Antibody Fv mutations against a Chryseobacterium SMI1/KNR4 family protein

Target, the SMI1/KNR4 family protein from Chryseobacterium sp. KBW03: MGVQPDMIKAKEKELSIQLTDELSIFFQNISKLILEGVEINFTELADETIQKKQYLTLGEFWLYGDGDQLLYNLENHHIYIFAHENQPPKAIKVANSFTDFIEKKLVTYLKEYE

Starting Fv, numbered sequentially along each chain: VH: EVQLVQSGPELKKPGASVKVSCKASGYTSTKYAMNWVRQAPGQGLEWMGWIIVVNGKPTYADDFKGRFVFSLDTSVSTAYLQISSLKAEDTAVYYCERGSFSNNWGQGTLVTVSS VL: DIQVTQSPSSLSASVGDRVTITCITSTDVFDLLNWYQQKPGKVPKLLISGAKILQPGVPSRFSGSGSGTDFTLTISSLQPEDVATYYCLQLLYLPFTFGQGTKVEIK

Modelled complex:
């Protein structure tokens, strides 16, 4: 079940951001994804500042550690993991785009079922 | 504080089976994967695969598909590695490791397979 | 499978020397590369996560650099307790793959 366009605009207004086309299209198709250590939920989107850079928190990525956040950089559109167990906490780059991150994860999952 | 404590060394004959345990202690989330890593004598580290604790789904590297089985008993916070039809080349130290961004390794379990 | 080529396979250096160890991956792994230290007879220890992030309790003479396919572990001033084998691990593509290791010795 996807998010309606007017709810996307409401979230953008709430966070004072503009979602990229790739994120907007994704959420119009699916509001919540839970897949093997990736949890993404439209209703839990939030902004985060790390090392003077602004990110959108998409959800959790916990396969590499406990409770790590999945981050989207609104300027360069790259995907990061915020590894909160490190001191000082830092963002770790894991993909050049949200679409590429999702495709890599889904392809791995589907191969395990073939 | 999380600790991983593995079962003791094993001496086995070819064709036998072994089950290595890795007990996690401390209060932790179940949102993680338990990795298994092999190190044959004098050799490097080799990622064998992992098991996702929340659903018990294992993933194996190609060389470990078949005779190697990962499992869990969540009632005692323990992961298991079972190796069937043991061969001499299975002689190695087997490590469990929790997560890849933290320093949480078991002490290793030496499995020796000799006739 | 992703190849991870570590160099050198071994090295010998004097106390106080600057030591560099490199890992080259066969494809872009972004920042998803860890460095481990294994002292003789001991379990591996995570030194650096995500290419650059020094783990708690690791001396500041250790540092990691690089992204994509080319990664470097640096020991700015080698100490006797740094005698170990060092491994990198790529964490993007299954199966995860270790480099073959670099054995560091004191002259």
């Amino acid at each position: 079940m996807g998010v309606q366009p007017d709810m996307i605009k409401a979230k953008e207004k709430e966070l004072s951001i503009q979602l990229t086309d790739e994120l907007s299209i994704f959420f119009q198709n699916i509001s919540k994804l839970i897949l093997e250590g990736v949890e993404i939920n439209f209703t839990e989107l939030a902004d985060e500042t790390i090392q003077k850079k602004q990110y959108l928190t998409l959800g959790e990525f916990w396969l590499y550690g406990d409770g790590d956040q999945l981050l989207y950089n609104l300027e360069n559109h790259h995907i990061y993991i915020f590894a909160h167990e490190n001191q000082p906490p830092k963002a770790i780059k894991v993909a050049n785009s949200f679409t590429d991150f999702i495709e890599k994860k889904l392809v791995t999952y589907l191969k395990e079922y073939e | 504080e999380v600790q991983l404590v593995q079962s003791g060394p094993e001496l086995k004959k070819p064709g036998a089976s072994v089950k290595v345990s890795c007990k996690a202690s401390g209060y932790t989330s179940t949102k993680y994967a338990m990795n298994w890593v092999r190190q044959a004598p004098g050799q490097g580290l080799e990622w064998m695969g992992w098991i996702i604790v929340v659903n018990g789904k294992p993933t194996y590297a190609d060389d470990f598909k078949g005779r190697f089985v990962f499992s869990l008993d969540t009632s005692v916070s323990t992961a298991y590695l079972q190796i069937s039809s043991l061969k001499a080349e299975d002689t190695a130290v087997y490590y469990c490791e929790r997560g890849s961004f933290s320093n949480n390794w078991g002490q290793g379990t030496l499995v020796t397979v000799s006739s | 499978d992703i190849q991870v080529t570590q160099s050198p396979s071994s090295l010998s250096a004097s106390v106080g020397d600057r030591v560099t160890i490199t890992c080259i991956t066969s494809t872009d792994v972004f920042d998803l590369l860890n460095w481990y230290q294994q002292k003789p007879g001991k379990v591996p220890k995570l030194l650096i996560s995500g290419a650059k992030i020094l783990q708690p309790g690791v001396p500041s003479r250790f540092s990691g650099s690089g992204s994509g396919t080319d990664f470097t572990l640096t020991i700015s001033s080698l100490q006797p307790e740094d005698v170990a084998t060092y491994y990198c691990l790529q964490l993007l593509y299954l199966p995860f793959t270790f480099g073959q290791g670099t054995k560091v010795e004191i002259k």

All structures and binding effects described here, however plausible, were computed and not measured.

Round 1. Aspartate in place of light-chain Tyr93 gave a predicted gain of affinity. The tyrosine, in CDR-L3, had packed against Lys104 on a target helix, whereas aspartate formed a salt bridge with it. Charge pairing apparently suited this lysine better than an aromatic ring did. The mutation entered the working design.

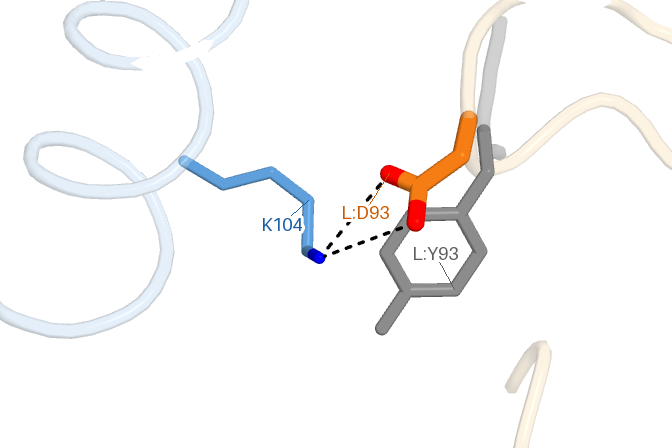
Aspartate in place of light-chain Tyr93 beside target Lys104, with the old side chain gray, the new one orange and target residues blue. In every panel, a dashed line is a polar contact in that particular model; a bond that most other predictions lack is treated as absent in the text.

Round 2. Glutamate was put in place of light-chain Asp31, and predicted binding was about level with the working design. In CDR-L1, both acids lay against target strand residue Lys93 and hydrogen-bonded to its backbone through main chain and side chain. The extra length seemed tolerated, but aspartate stayed.

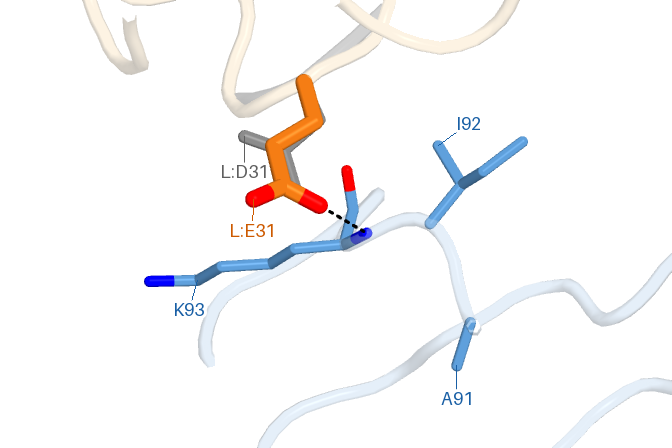
Glutamate in place of light-chain Asp31, with target Ala91, Ile92 and Lys93.

Round 3. With tyrosine in place of light-chain Asp31, the Fv was a far weaker predicted binder than the working design. The ring still rested on target Lys93, but the backbone hydrogen bonds were gone. Packing alone apparently could not replace them.

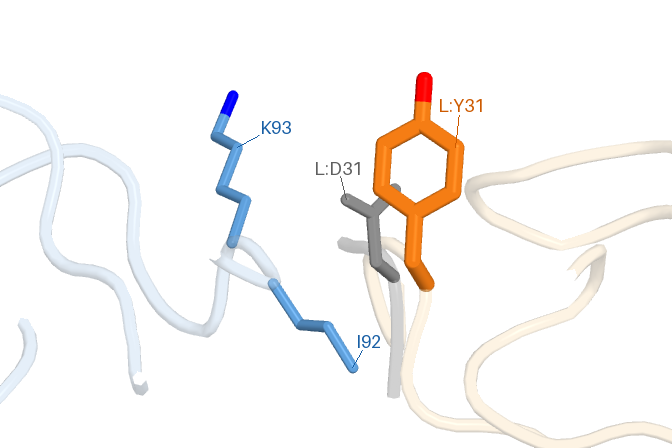
Tyrosine in place of light-chain Asp31, with target Ile92 and Lys93.

Round 4. The variant with alanine in place of light-chain Pro56 likely engaged the target about as well as the working design. This CDR-L2 proline had only grazed target Glu85, and alanine made no lasting contact, so little seemed at stake. Proline stayed.

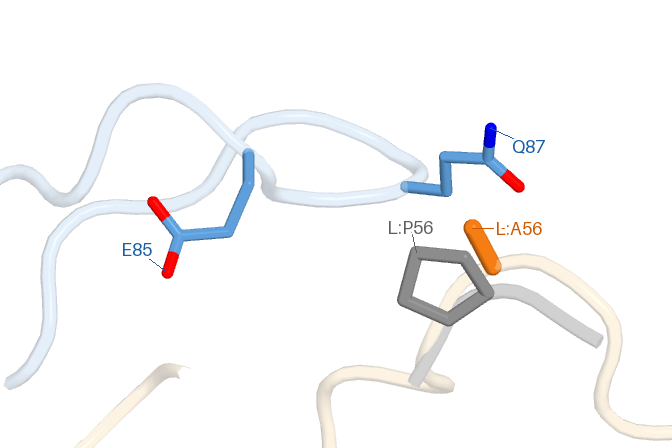
Alanine in place of light-chain Pro56, with target Glu85 and Gln87.

Round 5. Serine in place of light-chain Asp31 severely impaired predicted binding. It merely brushed target Ile92 and Lys93, losing the aspartate's hydrogen bonds, and a new one from light-chain Ser49 to target Asn86 did not compensate. A small polar residue thus served no better than a bulky one.

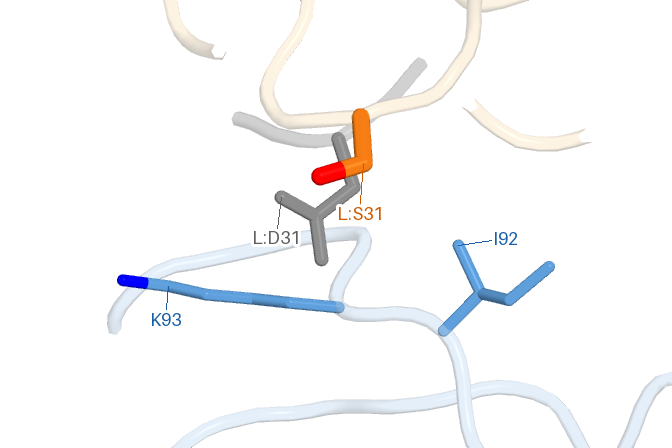
Serine in place of light-chain Asp31, with target Ile92 and Lys93.

Round 6. Isoleucine in place of heavy-chain Ser100 made the Fv bind no differently in the prediction. This CDR-H3 position kept its main-chain hydrogen bond to target loop residue Tyr64 and now packed against the tyrosine too. The added contact brought no clear benefit, and serine stayed.

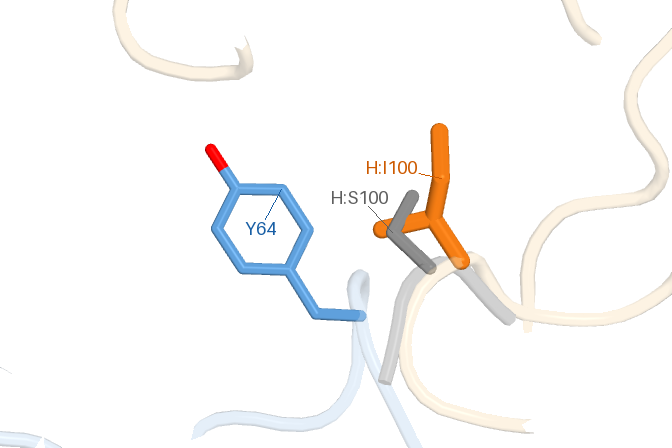
Isoleucine in place of heavy-chain Ser100, with target Tyr64.

Round 7. For asparagine in place of heavy-chain Val54, the prediction was essentially unchanged affinity. Both residues lay against target Trp62, suggesting that this CDR-H2 contact did not require a hydrophobic side chain. Valine was retained.

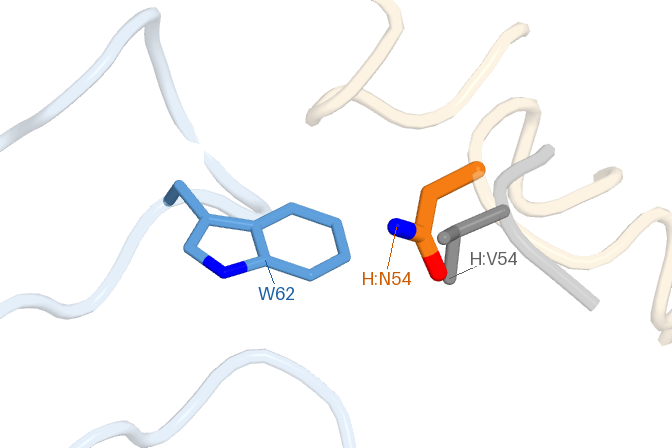
Asparagine in place of heavy-chain Val54, with target Trp62.

Round 8. Glutamine was put in place of heavy-chain Ile52, and predicted binding declined. The isoleucine, also in CDR-H2, had packed against target Trp62 and Leu63, while glutamine only skimmed those residues and Glu36. A flexible polar side chain probably fitted this nonpolar patch less well.

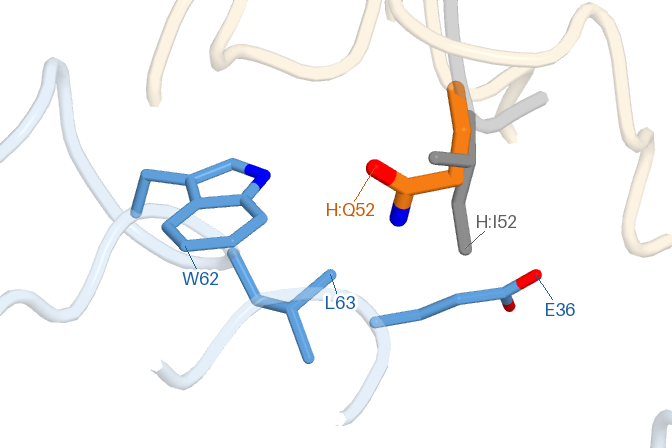
Glutamine in place of heavy-chain Ile52, with target Glu36, Trp62 and Leu63.

Round 9. With tyrosine in place of light-chain Asp28, the Fv was a weaker predicted binder than the working design. Neither residue held a stable contact with the target, so the contacts did not explain the loss. Altered CDR-L1 shape or lost negative charge were possible causes.

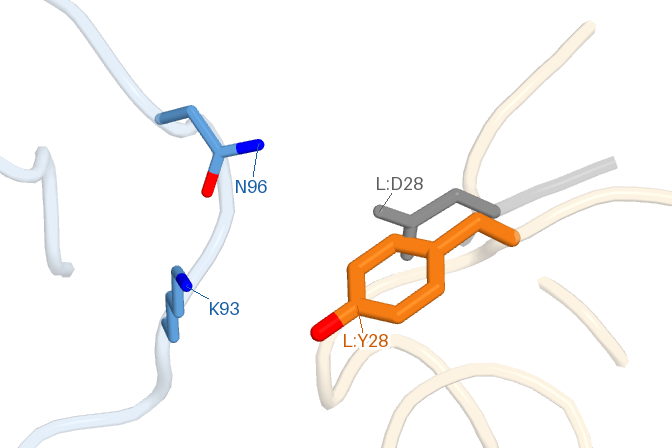
Tyrosine in place of light-chain Asp28, with target Lys93 and Asn96.

Round 10. With serine in place of light-chain Leu92, engagement with the target likely held steady. The leucine had packed against target Lys104, and serine hydrogen-bonded to it instead, while light-chain Leu91 gained packing on target Tyr64. The exchange appeared roughly even, and leucine stayed.

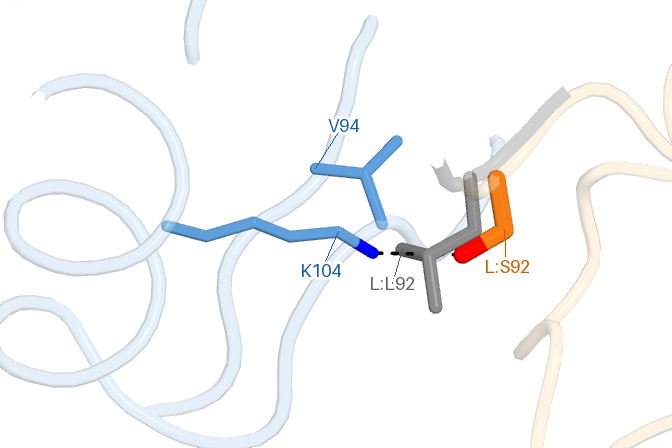
Serine in place of light-chain Leu92, with target Val94 and Lys104.

Round 11. Asparagine in place of light-chain Asp31 impaired predicted binding, though less than tyrosine or serine had. It kept the main-chain hydrogen bond to target Lys93 but lost the side-chain bond and the packing. Heavy-chain Phe101 also lost its backbone bond to target Tyr64. Since glutamate held up and this neutral near-copy of aspartate did not, the carboxylate probably mattered.

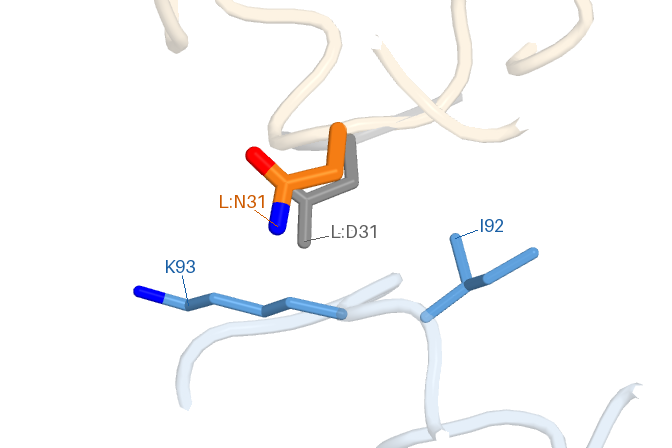
Asparagine in place of light-chain Asp31, with target Ile92 and Lys93.

Round 12. Leucine in place of heavy-chain Lys31 made the Fv bind worse in the prediction. This CDR-H1 lysine had formed salt bridges with target Glu39 and Glu60 and lain against Trp62. Leucine kept none of this, presumably lacking the charge and reach that the acidic patch called for.

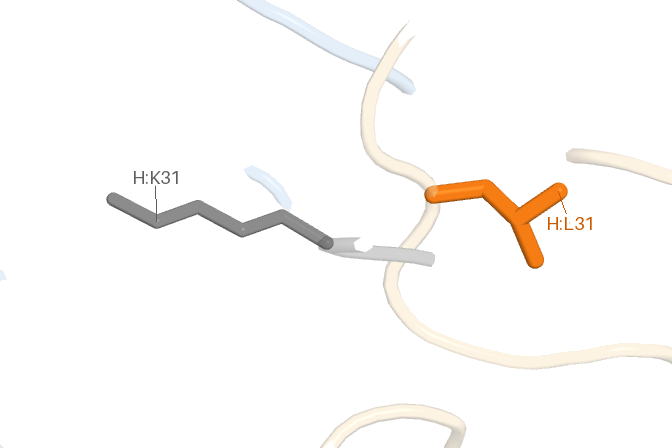
Leucine in place of heavy-chain Lys31, with the old binder laid onto the new pose and no target residue near enough to draw.

Round 13. For glutamate in place of light-chain Asp93, the prediction was little change in affinity. Either acid formed the salt bridge with target Lys104, suggesting that charge mattered more than length. Aspartate was retained.

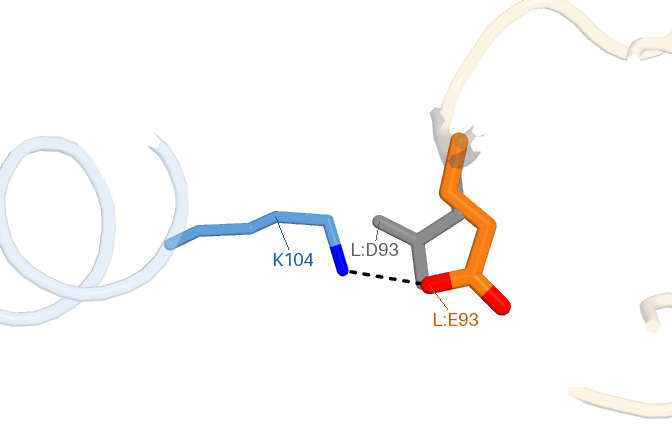
Glutamate in place of light-chain Asp93, with target Lys104.

Round 14. Aspartate was put in place of light-chain Leu32, and predicted binding declined sharply. The leucine had packed against target Tyr64 and Val94. Aspartate kept those contacts, adding a hydrogen bond to Tyr64 and a salt bridge with target Lys105. However, heavy-chain Phe101 lost its backbone bond to Tyr64 and its packing on Tyr64 and Ile92. A charge in this nonpolar site probably cost more than the new bonds returned.

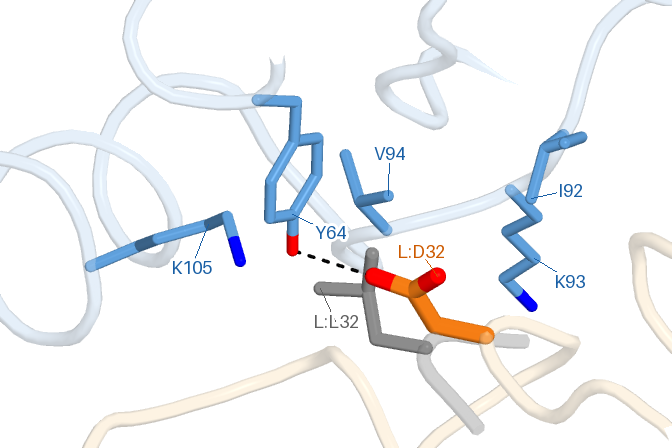
Aspartate in place of light-chain Leu32, with target Tyr64, Ile92, Lys93, Val94 and Lys105.

Round 15. With serine in place of light-chain Lys52, the Fv was a stronger predicted binder than the working design. The CDR-L2 lysine had made no lasting contact, whereas serine hydrogen-bonded to target Lys90. Light-chain Leu54 gained a main-chain bond to target Gln87, although light-chain Ile53 stopped packing on Lys90. Removing a long, positive side chain near a target lysine may have let the loops settle together. The mutation was carried forward.

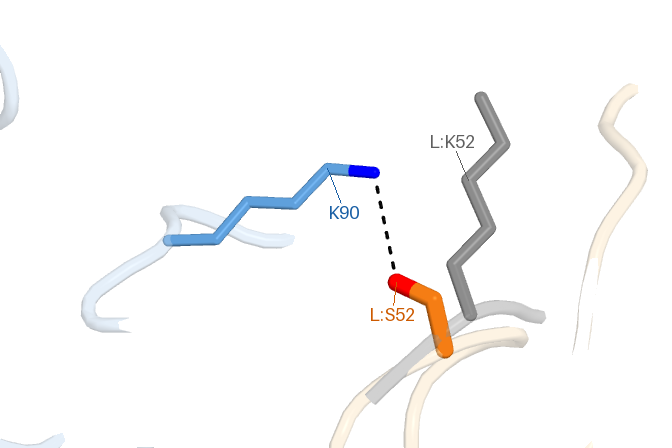
Serine in place of light-chain Lys52, with target Lys90.

Round 16. With leucine in place of heavy-chain Ser100, engagement with the target likely strengthened. Leucine kept the main-chain bond to target Tyr64 and added packing on it, as did light-chain Leu91. Heavy-chain Lys57 and Phe101 lost contact with target Tyr113 and Ile92, respectively. Isoleucine had made the same contacts at position 100 without a gain, so packing alone did not explain the result. Leucine's shape may have fitted better, though the working design had also changed in between. Leucine was carried forward.

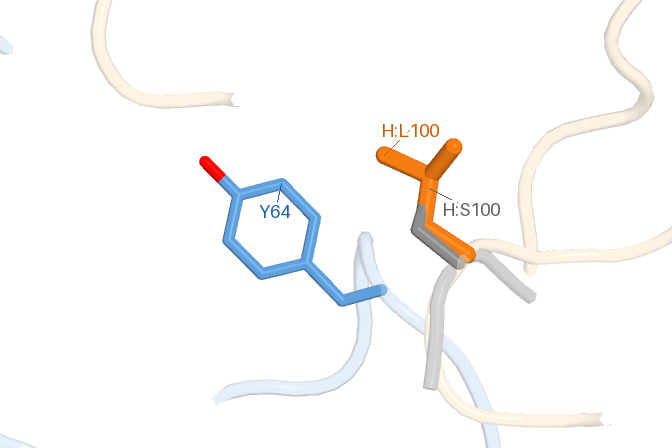
Leucine in place of heavy-chain Ser100, with target Tyr64.

Round 17. Glycine in place of light-chain Ser52 hardly moved predicted binding. In the working design, serine now only brushed target Gln87, Pro88 and Lys90, and glycine brushed just Gln87 and Pro88. This suggested that the earlier gain came more from removing lysine than from serine's hydrogen bond. Serine stayed.

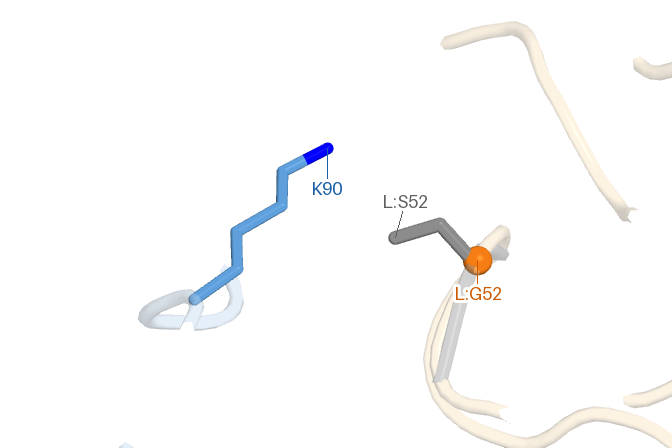
Glycine in place of light-chain Ser52, with target Lys90.

Round 18. Leucine in place of light-chain Ile53 left predicted binding about the same. Both packed against target Asn86 and Ile92, so this site seemed indifferent to where the side chain branched. Isoleucine was retained.

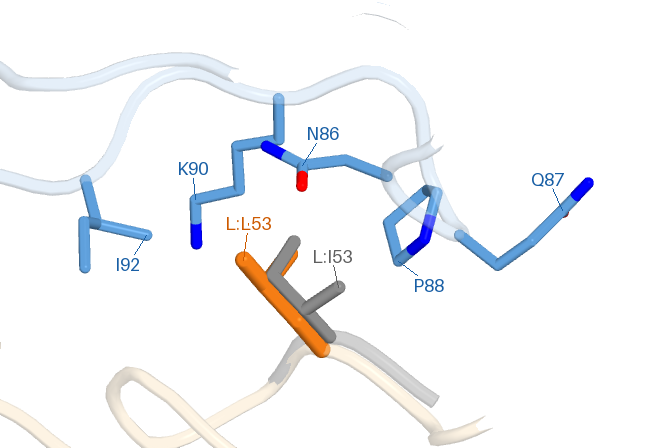
Leucine in place of light-chain Ile53, with target Asn86, Gln87, Pro88, Lys90 and Ile92.

The best design came from round 16, combining light-chain Asp93 and Ser52 with heavy-chain Leu100. It had a confidently modelled interface and was predicted to bind far better than the starting Fv.

Final sequence: VH: EVQLVQSGPELKKPGASVKVSCKASGYTSTKYAMNWVRQAPGQGLEWMGWIIVVNGKPTYADDFKGRFVFSLDTSVSTAYLQISSLKAEDTAVYYCERGLFSNNWGQGTLVTVSS VL: DIQVTQSPSSLSASVGDRVTITCITSTDVFDLLNWYQQKPGKVPKLLISGASILQPGVPSRFSGSGSGTDFTLTISSLQPEDVATYYCLQLLDLPFTFGQGTKVEIK

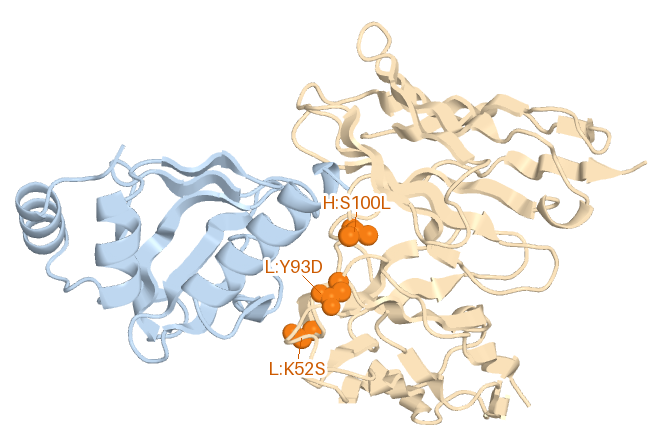
The final complex, with the target pale blue, the binder pale orange and side chains that differ from the start as orange spheres.

The predictions favored a nonpolar surround for target Tyr64, supplied by heavy-chain Trp50, Leu100 and Phe101 and light-chain Leu32, Leu91 and Phe96, with the main-chain hydrogen bonds from CDR-H3 intact. They also favored isoleucine at heavy-chain 52 against target Trp62 and Leu63, and either isoleucine or leucine at light-chain 53.

Around that core, they favored an acid at light-chain 31 for the backbone of target Lys93, another at light-chain 93 for target Lys104, lysine at heavy-chain 31 for target Glu39, and a small residue at light-chain 52. The salt bridges from heavy-chain Lys57 and Arg98 to target Glu36 and Asp66 were present in the final model but never tested by mutation.

The predictions argued against neutral residues at light-chain 31, leucine at heavy-chain 31, glutamine at heavy-chain 52 and, for unclear reasons, tyrosine at light-chain 28. They strongly disfavored an acid at light-chain 32, where new polar bonds came with a loosened hold on target Tyr64.